# Shaping a nanobody against dihydroneopterin aldolase

The binder covers a largely helical face of an alphaproteobacterial dihydroneopterin aldolase, along with nearby loops and the end of the chain. This surface mixes aromatic, aliphatic and charged side chains.

Target: MNTTKIIVRDFILPARIGIYPDEQQKTQNICVNVTLNLGDFRVAHDKIESTVSYADIIDEIRKQSGIHYNLVETLAEYIASFALTDSRVIDATVQVEKIEIYPDARVGCCITRSRS

Starting nanobody: QVQLVESGGGLVQAGGSLRLSCTASGRTSNIILMAWFRQAPGKEREFLATVFWITGFTYYMDSVKGRFTISRDKGKNTVYLQMDSLKPEDTAVYYCTAVIYNGRVEDYWGQGTQVTVSS

Computed backbone of the complex, before any changes:
């Protein structure tokens, strides 16, 4: 089975995530990883319009830095839903981690979503 | 370019139910999510629930979880809010929102529909 995946790896951005009052007012760095499964996708020409562009994903993730989320899961759902607006994407895997909560651990969620 | 029209509000006795609807029309080719908010007199606008349009995943605030159900009909570009076990504290103007991608991400809001729960 041939598969093509588009990746955005280790995207670090400031975000406000949490349900506690100090988390709601305080930014922290989070790490986002996105994998878009295109299945048996084949680039017909060596042109950017012939493939799914990770630039749009990066731009949309960057816009989230000013938005407060209660849970990392909700941010991950948003990114997955945005990625699926491109019909060539079969499924999207999104991992969102809080990287500043613990000195010795990263915590968060990883979801995989497809069209329903 | 996009209009959201809410309906289904009204007056209801405590313990009763209402179903709100919101239909998106216009340039609605790629809805990312639709959501419901409410605003009671003298209070800030409060998020209630979201449905992520393509995946069907839903998210609820704890204050309404178990009493309110959000759902979608993709064919009609319509989101619903089924509200059960209504309390006088649920009295508010209820707003529908949509986040839509038409080459850029755009946020839209409806004009709101009044829900009044009598004790």
């Amino acid at each position: 089975m041939n598969t093509t995946k588009i990746i955005v790896r280790d995207f670090i951005l400031p975000a406000r995530i949490g349900i506690y009052p100090d988390e709601q007012q305080k930014t922290q760095n989070i790490c986002v990883n996105v994998t878009l499964n295109l299945g048996d996708f084949r680039v017909a020409h060596d042109k950017i319009e012939s493939t799914v562009s990770y630039a749009d994903i990066i731009d949309e993730i960057r816009k989230q830095s000013g938005i407060h989320y209660n849970l990392v899961e909700t941010l991950a759902e948003y990114i997955a839903s945005f990625a699926l607006t491109d019909s060539r994407v079969i499924d999207a895997t999104v991992q969102v981690e809080k990287i500043e909560i613990y000195p010795d651990a990263r915590v968060g969620c990883c979801i995989t979503r497809s069209r329903s | 370019q996009v209009q959201l029209v809410e309906s289904g509000g009204g007056l209801v006795q405590a313990g009763g139910s209402l179903r709100l609807s919101c239909t998106a029309s216009g340039r609605t080719s790629n809805i990312i999510l639709m959501a419901w908010f409410r605003q009671a007199p003298g209070k800030e606008r409060e998020f209630l629930a979201t449905v992520f349009w393509i995946t069907g995943f839903t998210y609820y605030m704890d204050s309404v979880k178990g009493r309110f159900t959000i759902s979608r009909d993709k064919g009609k570009n319509t989101v619903y809010l089924q509200m059960d076990s209504l309390k006088p504290e649920d009295t508010a103007v209820y707003y529908c929102t949509a986040v839509i991608y038409n080459g850029r991400v755009e946020d839209y809001w409806g004009q709101g529909t009044q829900v009044t729960v009598s004790s």

Numbering runs sequentially along each chain, without an antibody scheme. All structures and effects on binding are computed, not measured. Each round alters the baseline, the best design so far. Changed residues are always the binder's, and the partners they touch are the target's.

## Round 1: L33Y and I54T

Leu33 in CDR1 rests on Tyr78. Ile54 in CDR2 lies against Leu84, Thr85 and Arg115, with a backbone hydrogen bond to Ser116. Are these changes predicted to be enhancing, neutral or detrimental?

Strongly detrimental. No reliable binding pose emerges. Tyrosine may crowd its site, or threonine may cover too little, but their effects cannot be separated.

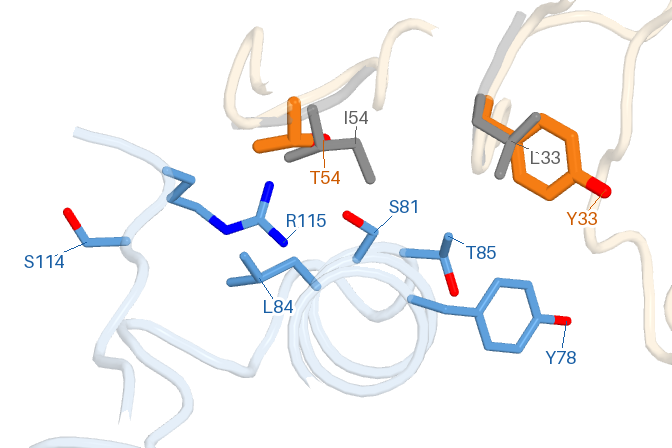
L33Y and I54T near target Tyr78, Leu84 and Thr85, with old side chains gray, new ones orange and target residues blue. Dashes in these pictures mark polar contacts in a single prediction; the discussion ignores those that don't recur across predictions.

## Round 2: F52Y, F57Y and Y59F

In CDR2, Phe52 contacts Glu77, Tyr78 and Ser81, Phe57 touches Glu77, and Tyr59 grazes Asn70, Leu71 and Thr74. Does this variant outperform the baseline in predicted binding?

No, they perform alike, so the baseline stays. Both new tyrosines keep the old partners, and Phe59 settles onto Leu71 and Thr74. Every ring survives, which probably explains the tolerance.

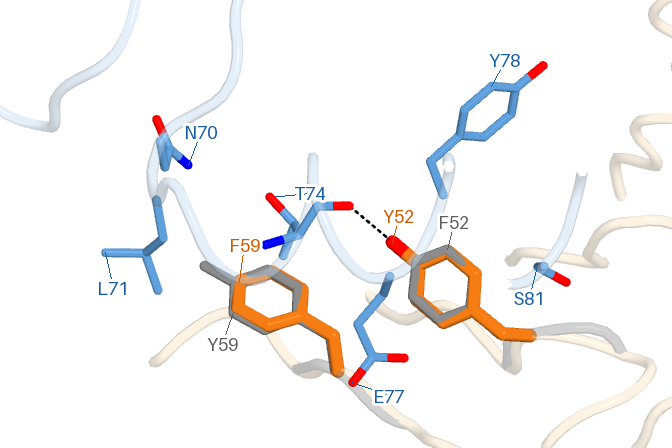
F52Y and Y59F near target Leu71, Thr74, Glu77 and Tyr78.

## Round 3: T55D, Y59F and V105I

Thr55 in CDR2 lies against Arg113, Tyr59 skims the Asn70 region, and Val105 in CDR3 touches Glu60 and Phe82. Imagine all three replaced: how would predicted affinity compare?

It is far lower, and the model cannot place the binder with confidence. Y59F was tolerated in round 2, so suspicion falls on aspartate's charge near target Glu77 or isoleucine's extra bulk.

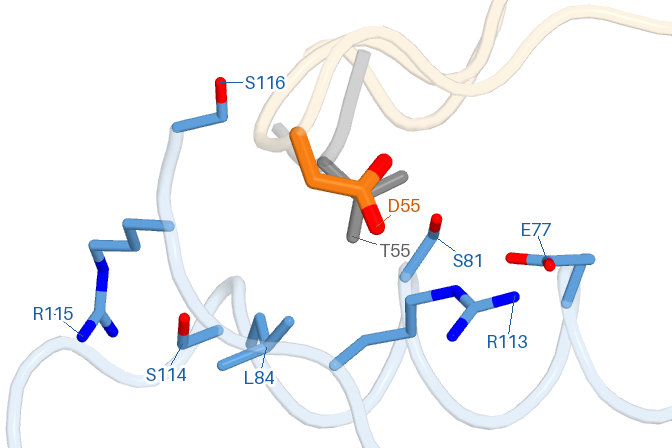
T55D laid onto the earlier pose, near target Glu77 and Arg113.

## Round 4: F57Q and Y101K

Phe57 touches Glu77, while Tyr101 in CDR3 leans on Phe82. True or false: replacing both rings changes predicted binding very little?

False; it improves, and this becomes the baseline. Gln57 reaches Arg113 as well as Glu77, Lys101 still contacts Phe82, and the binder's framework Arg72 hydrogen-bonds to the Ser116 backbone. Flexible polar side chains may suit these charged surroundings, though neither change is isolated.

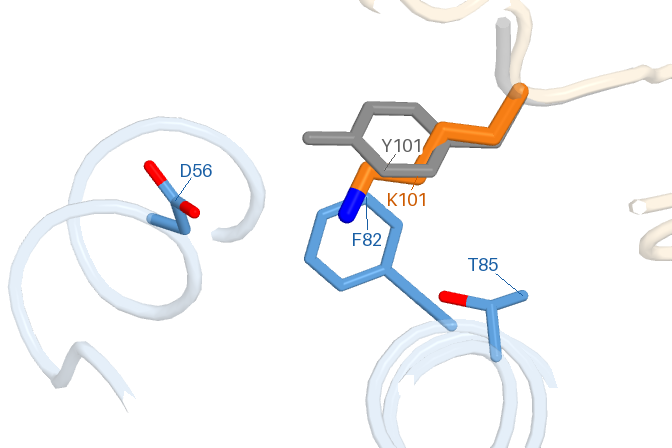
Y101K near target Asp56, Phe82 and Thr85.

## Round 5: V99T, K101R and V105A

In CDR3, Val99 brushes Tyr78, Lys101 lies on Phe82, and Val105 meets Glu60 and Phe82. Would you class the predicted effect as enhancing, neutral or detrimental?

Enhancing, and all three changes are carried forward. Arg101 keeps Phe82, forms a salt bridge with Asp56, and hydrogen-bonds to Thr85 and the Phe82 backbone. Ala105 touches Phe82 and bonds through its backbone to Lys63, while Thr99 still only brushes Tyr78. Binder Thr55 gains a hydrogen bond to Glu77, although the bonds to target Ser116 disappear. Arginine's broad network is a plausible source of this shared gain.

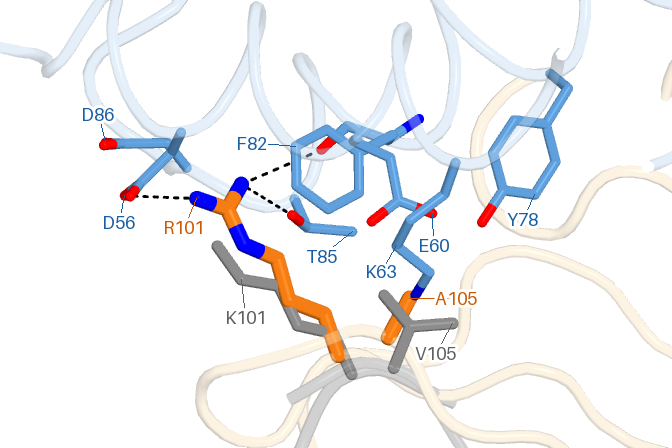
K101R and V105A near target Asp56, Lys63, Phe82 and Thr85.

## Round 6: T99E

Thr99 makes only glancing contact with Tyr78. Is glutamate here predicted to outperform the baseline?

No, it underperforms and is dropped. Glu99 hydrogen-bonds to Tyr78 but sits close to Glu60. Repulsion between the acids probably outweighs the new bond.

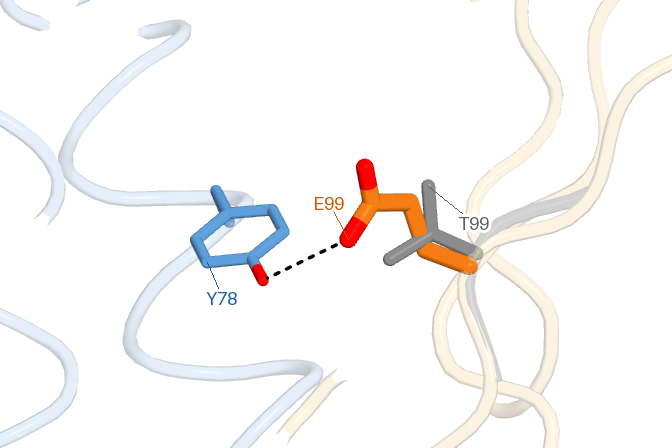
T99E beside target Tyr78.

## Round 7: R101I

Arg101 links Asp56, Phe82 and Thr85. Picture a binder differing only by isoleucine here: where would its predicted affinity fall?

Far below the baseline, which stands. Ile101 touches Phe82 and Thr85, but the salt bridge and hydrogen bonds vanish, and CDR1 loses some packing. Because this change comes alone, it is good evidence that hydrophobic contact cannot replace arginine's polar network.

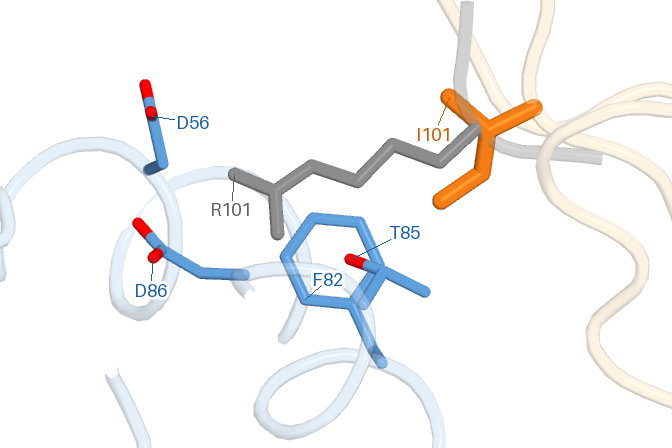
R101I near target Asp56, Phe82 and Thr85.

## Round 8: T99D and R104H

Thr99 grazes Tyr78, and Arg104 in CDR3 sits near the similarly charged Lys63. True or false: this pair leaves predicted binding nearly unchanged?

False; it deteriorates, and neither change is kept. Asp99 and His104 only skim those same partners, and binder Ala105 loses its hold on Lys63 and Phe82. An acid at 99 may again be unwelcome, though histidine could contribute.

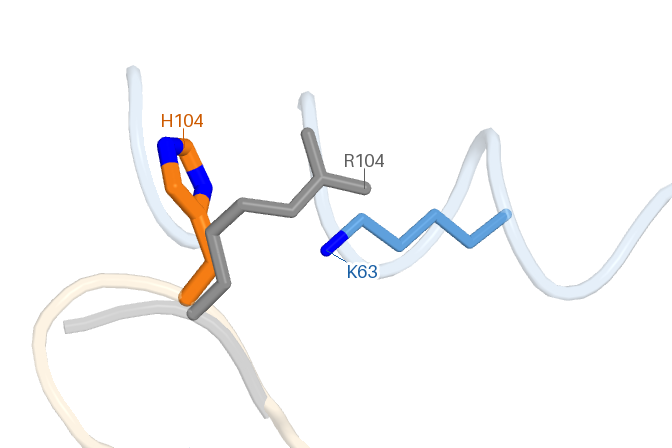
R104H beside target Lys63.

## Round 9: I31K, F52P and T55H

Ile31 in CDR1 brushes Thr85, Phe52 covers Glu77, Tyr78 and Ser81, and Thr55 bonds to Glu77 while touching Arg113. Is the expected effect enhancing, neutral or detrimental?

Severely detrimental, so the baseline remains. The pose shifts, and Lys31 forms a salt bridge with Asp86 but also approaches Arg88. Pro52 and His55 hardly reach the target. Losing the ring at 52 probably removes an anchor, although the blame cannot be apportioned.

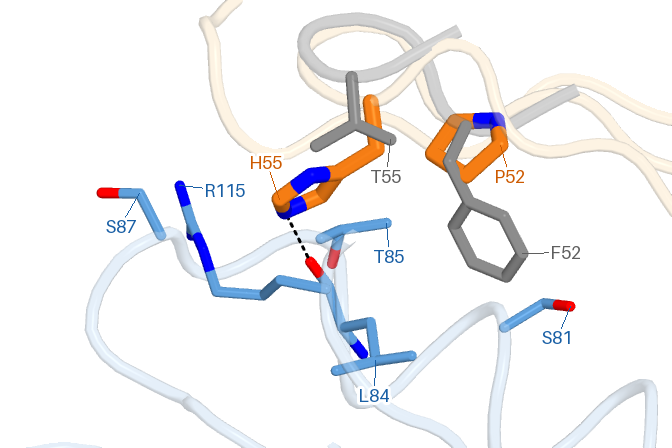
F52P and T55H near target Ser81 and Arg115, with the old binder laid onto the new pose.

## Round 10: Q57F, R101Y and A105I

Gln57 contacts Glu77 and Arg113, Arg101 bridges to Asp56 and bonds to Phe82 and Thr85, and Ala105 meets Lys63 and Phe82. Does the variant beat the baseline in predicted binding?

No, it falls far short and is discarded. Phe57 keeps only Glu77, Tyr101 keeps only packing against Phe82, and Ile105 touches Glu60 and Phe82 without the Lys63 bond. As in round 7, losing polar links is the likely cost.

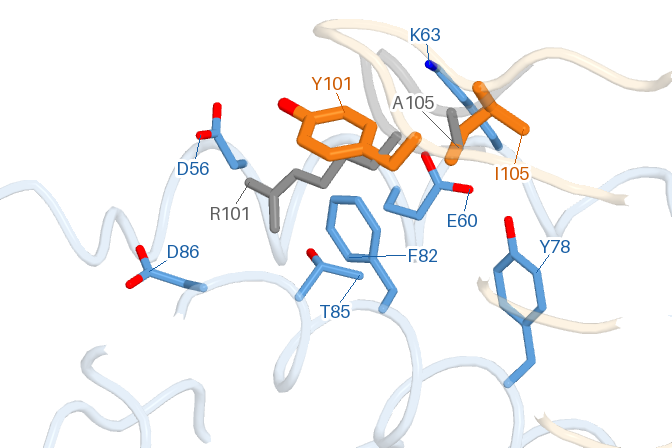
R101Y and A105I near target Asp56, Glu60, Lys63 and Phe82.

## Round 11: R104K

Arg104 holds its positive charge near Lys63. Suppose lysine takes its place: how does predicted affinity compare?

It is roughly unchanged, and arginine stays. Lys104 finds no lasting partner, which suggests that the nearby like charge costs little.

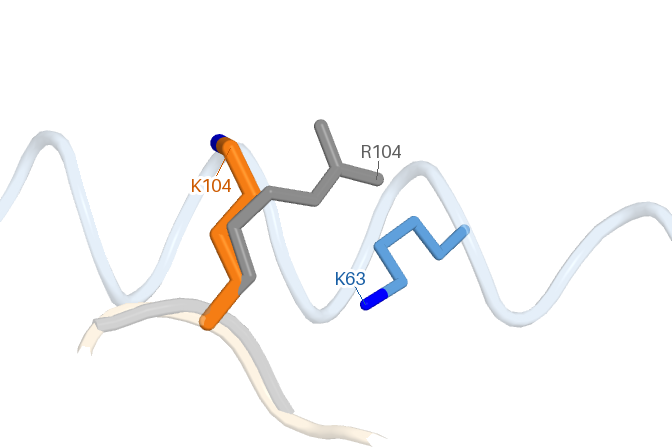
R104K near target Lys63.

## Round 12: F52N and I54Q

Phe52 rests on Glu77, Tyr78 and Ser81, and Ile54 on Leu84, Thr85 and Arg115. True or false: these two amides make little difference to predicted binding?

False; it deteriorates sharply, and the pair is rejected. In a different pose, Asn52 bonds to the Leu84 backbone and Gln54 has no stable contact. As in round 9, removing the ring at 52 coincides with the binder moving, which suggests an anchoring role.

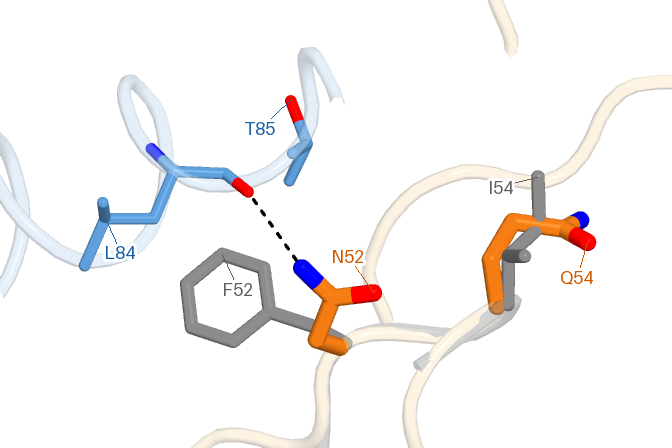
F52N and I54Q near target Leu84 and Thr85, with the old binder laid onto the new pose.

## Round 13: T55N and Y59K

Thr55 bonds to Glu77 and touches Arg113, while Tyr59 now hydrogen-bonds to Asn70. Should the predicted effect be called enhancing, neutral or detrimental?

Heavily detrimental, leaving the baseline in place. Asn55 preserves both contacts, but Lys59 merely grazes Glu73 and Thr74, and binder Ala105 slips off Phe82. The missing ring at 59 may matter, though the contacts do not fully explain so large a drop.

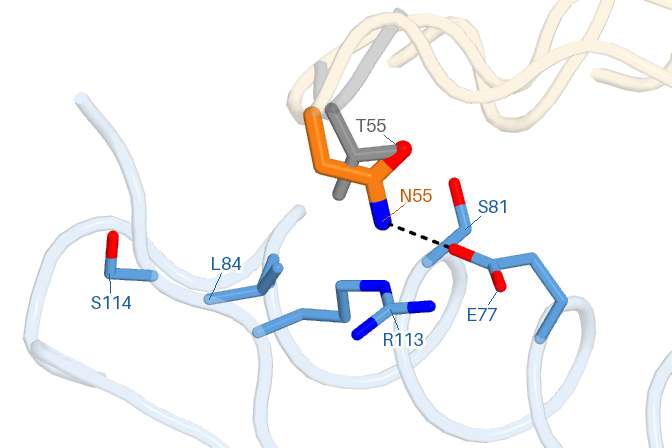
T55N near target Glu77 and Arg113.

## Round 14: I31V

Ile31 only just reaches Thr85. Is the smaller valine predicted to outperform it?

No, they perform alike, and isoleucine stays. Val31 makes the same faint contact, so this position seems peripheral.

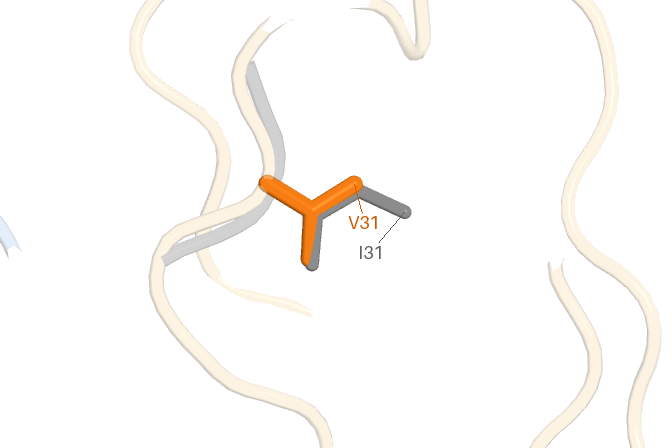
I31V, with no target residue close enough to be drawn.

## Round 15: I54Q

Ile54 lies against Leu84, Thr85 and Arg115. Imagine glutamine here as the only change: how would predicted affinity compare?

It is higher, making this the baseline. Gln54 packs against Ser81, Leu84 and Thr85, and its backbone bonds to Ser81 and Ser116. Binder Ile32 gains a backbone bond to Ser81, Phe52 reaches Thr74, and Thr55 trades its Glu77 bond for a backbone bond to Ser116. The unbranched side chain may let the loop seat more closely. This also points to F52N as the problem in round 12.

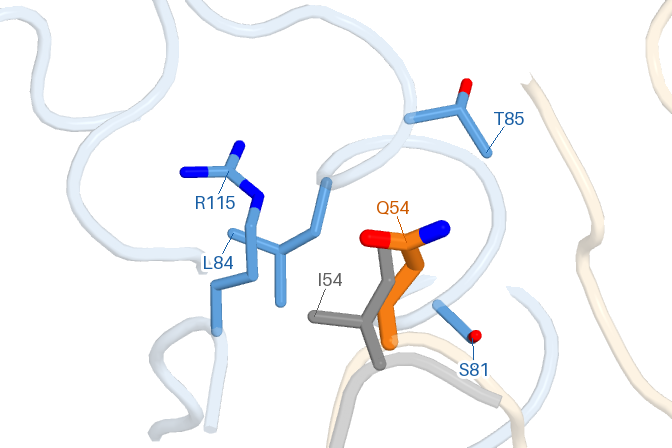
I54Q near target Ser81, Leu84, Thr85 and Arg115.

## Round 16: L33K

Leu33 sits against Tyr78. True or false: lysine here scarcely alters predicted binding?

False; it worsens, and leucine stays. Lys33 forms a salt bridge with Glu60 and touches Phe82, but in a different pose. The ion pair apparently fails to repay the loss of the original fit.

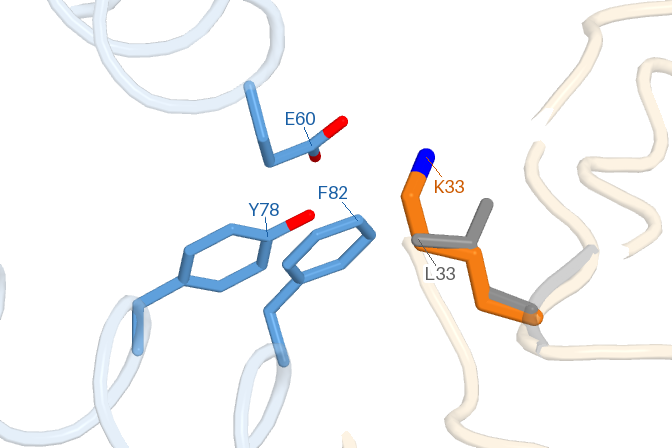
L33K near target Glu60, Tyr78 and Phe82, with the old binder laid onto the new pose.

## Round 17: T55K

Thr55 touches Arg113 and makes a backbone hydrogen bond to Ser116. Is lysine predicted to be enhancing, neutral or detrimental?

Strongly detrimental, and it is not kept. No dependable pose is found. A long, positive side chain probably fits poorly near target Arg113 and Arg115.

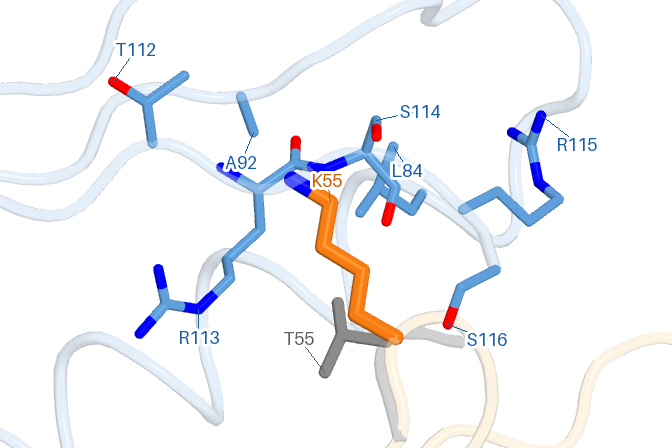
T55K laid onto the earlier pose, near target Arg113, Arg115 and Ser116.

## The resulting design

The best design is the baseline from round 15, carrying I54Q, F57Q, V99T, Y101R and V105A. Its interface is modelled with confidence, and its predicted binding is far better than at the start.

Final nanobody: QVQLVESGGGLVQAGGSLRLSCTASGRTSNIILMAWFRQAPGKEREFLATVFWQTGQTYYMDSVKGRFTISRDKGKNTVYLQMDSLKPEDTAVYYCTATIRNGRAEDYWGQGTQVTVSS

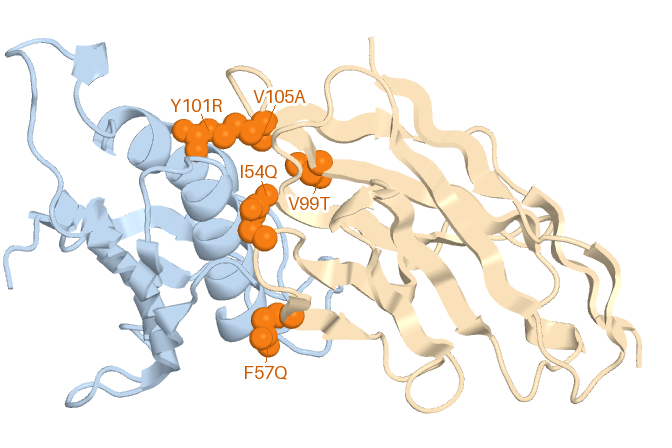
The final complex, with the target pale blue, the binder pale orange and the changed side chains as orange spheres.

## What this target wants

The predictions favor hydrophobic cover of the target helix bearing Tyr78, Ser81 and Phe82, supplied by binder Ile32, Leu33 and an aromatic ring at 52. Around that core they favor arginine at 101, reaching target Asp56, Phe82 and Thr85, and glutamine at 54, whose backbone bonds to target Ser81 and Ser116. Threonine at 55 is best retained. Gln57, Ala105 and a ring at 59 also appear suitable, though none is tested alone. Binder positions 31 and 104 accept conservative swaps.

The predictions disfavor acids at 99, lysine at 33 or 55, and losing either the ring at 52 or the arginine at 101. A new salt bridge or hydrogen bond is not enough if it displaces the binder or brings an acid close to target Glu60.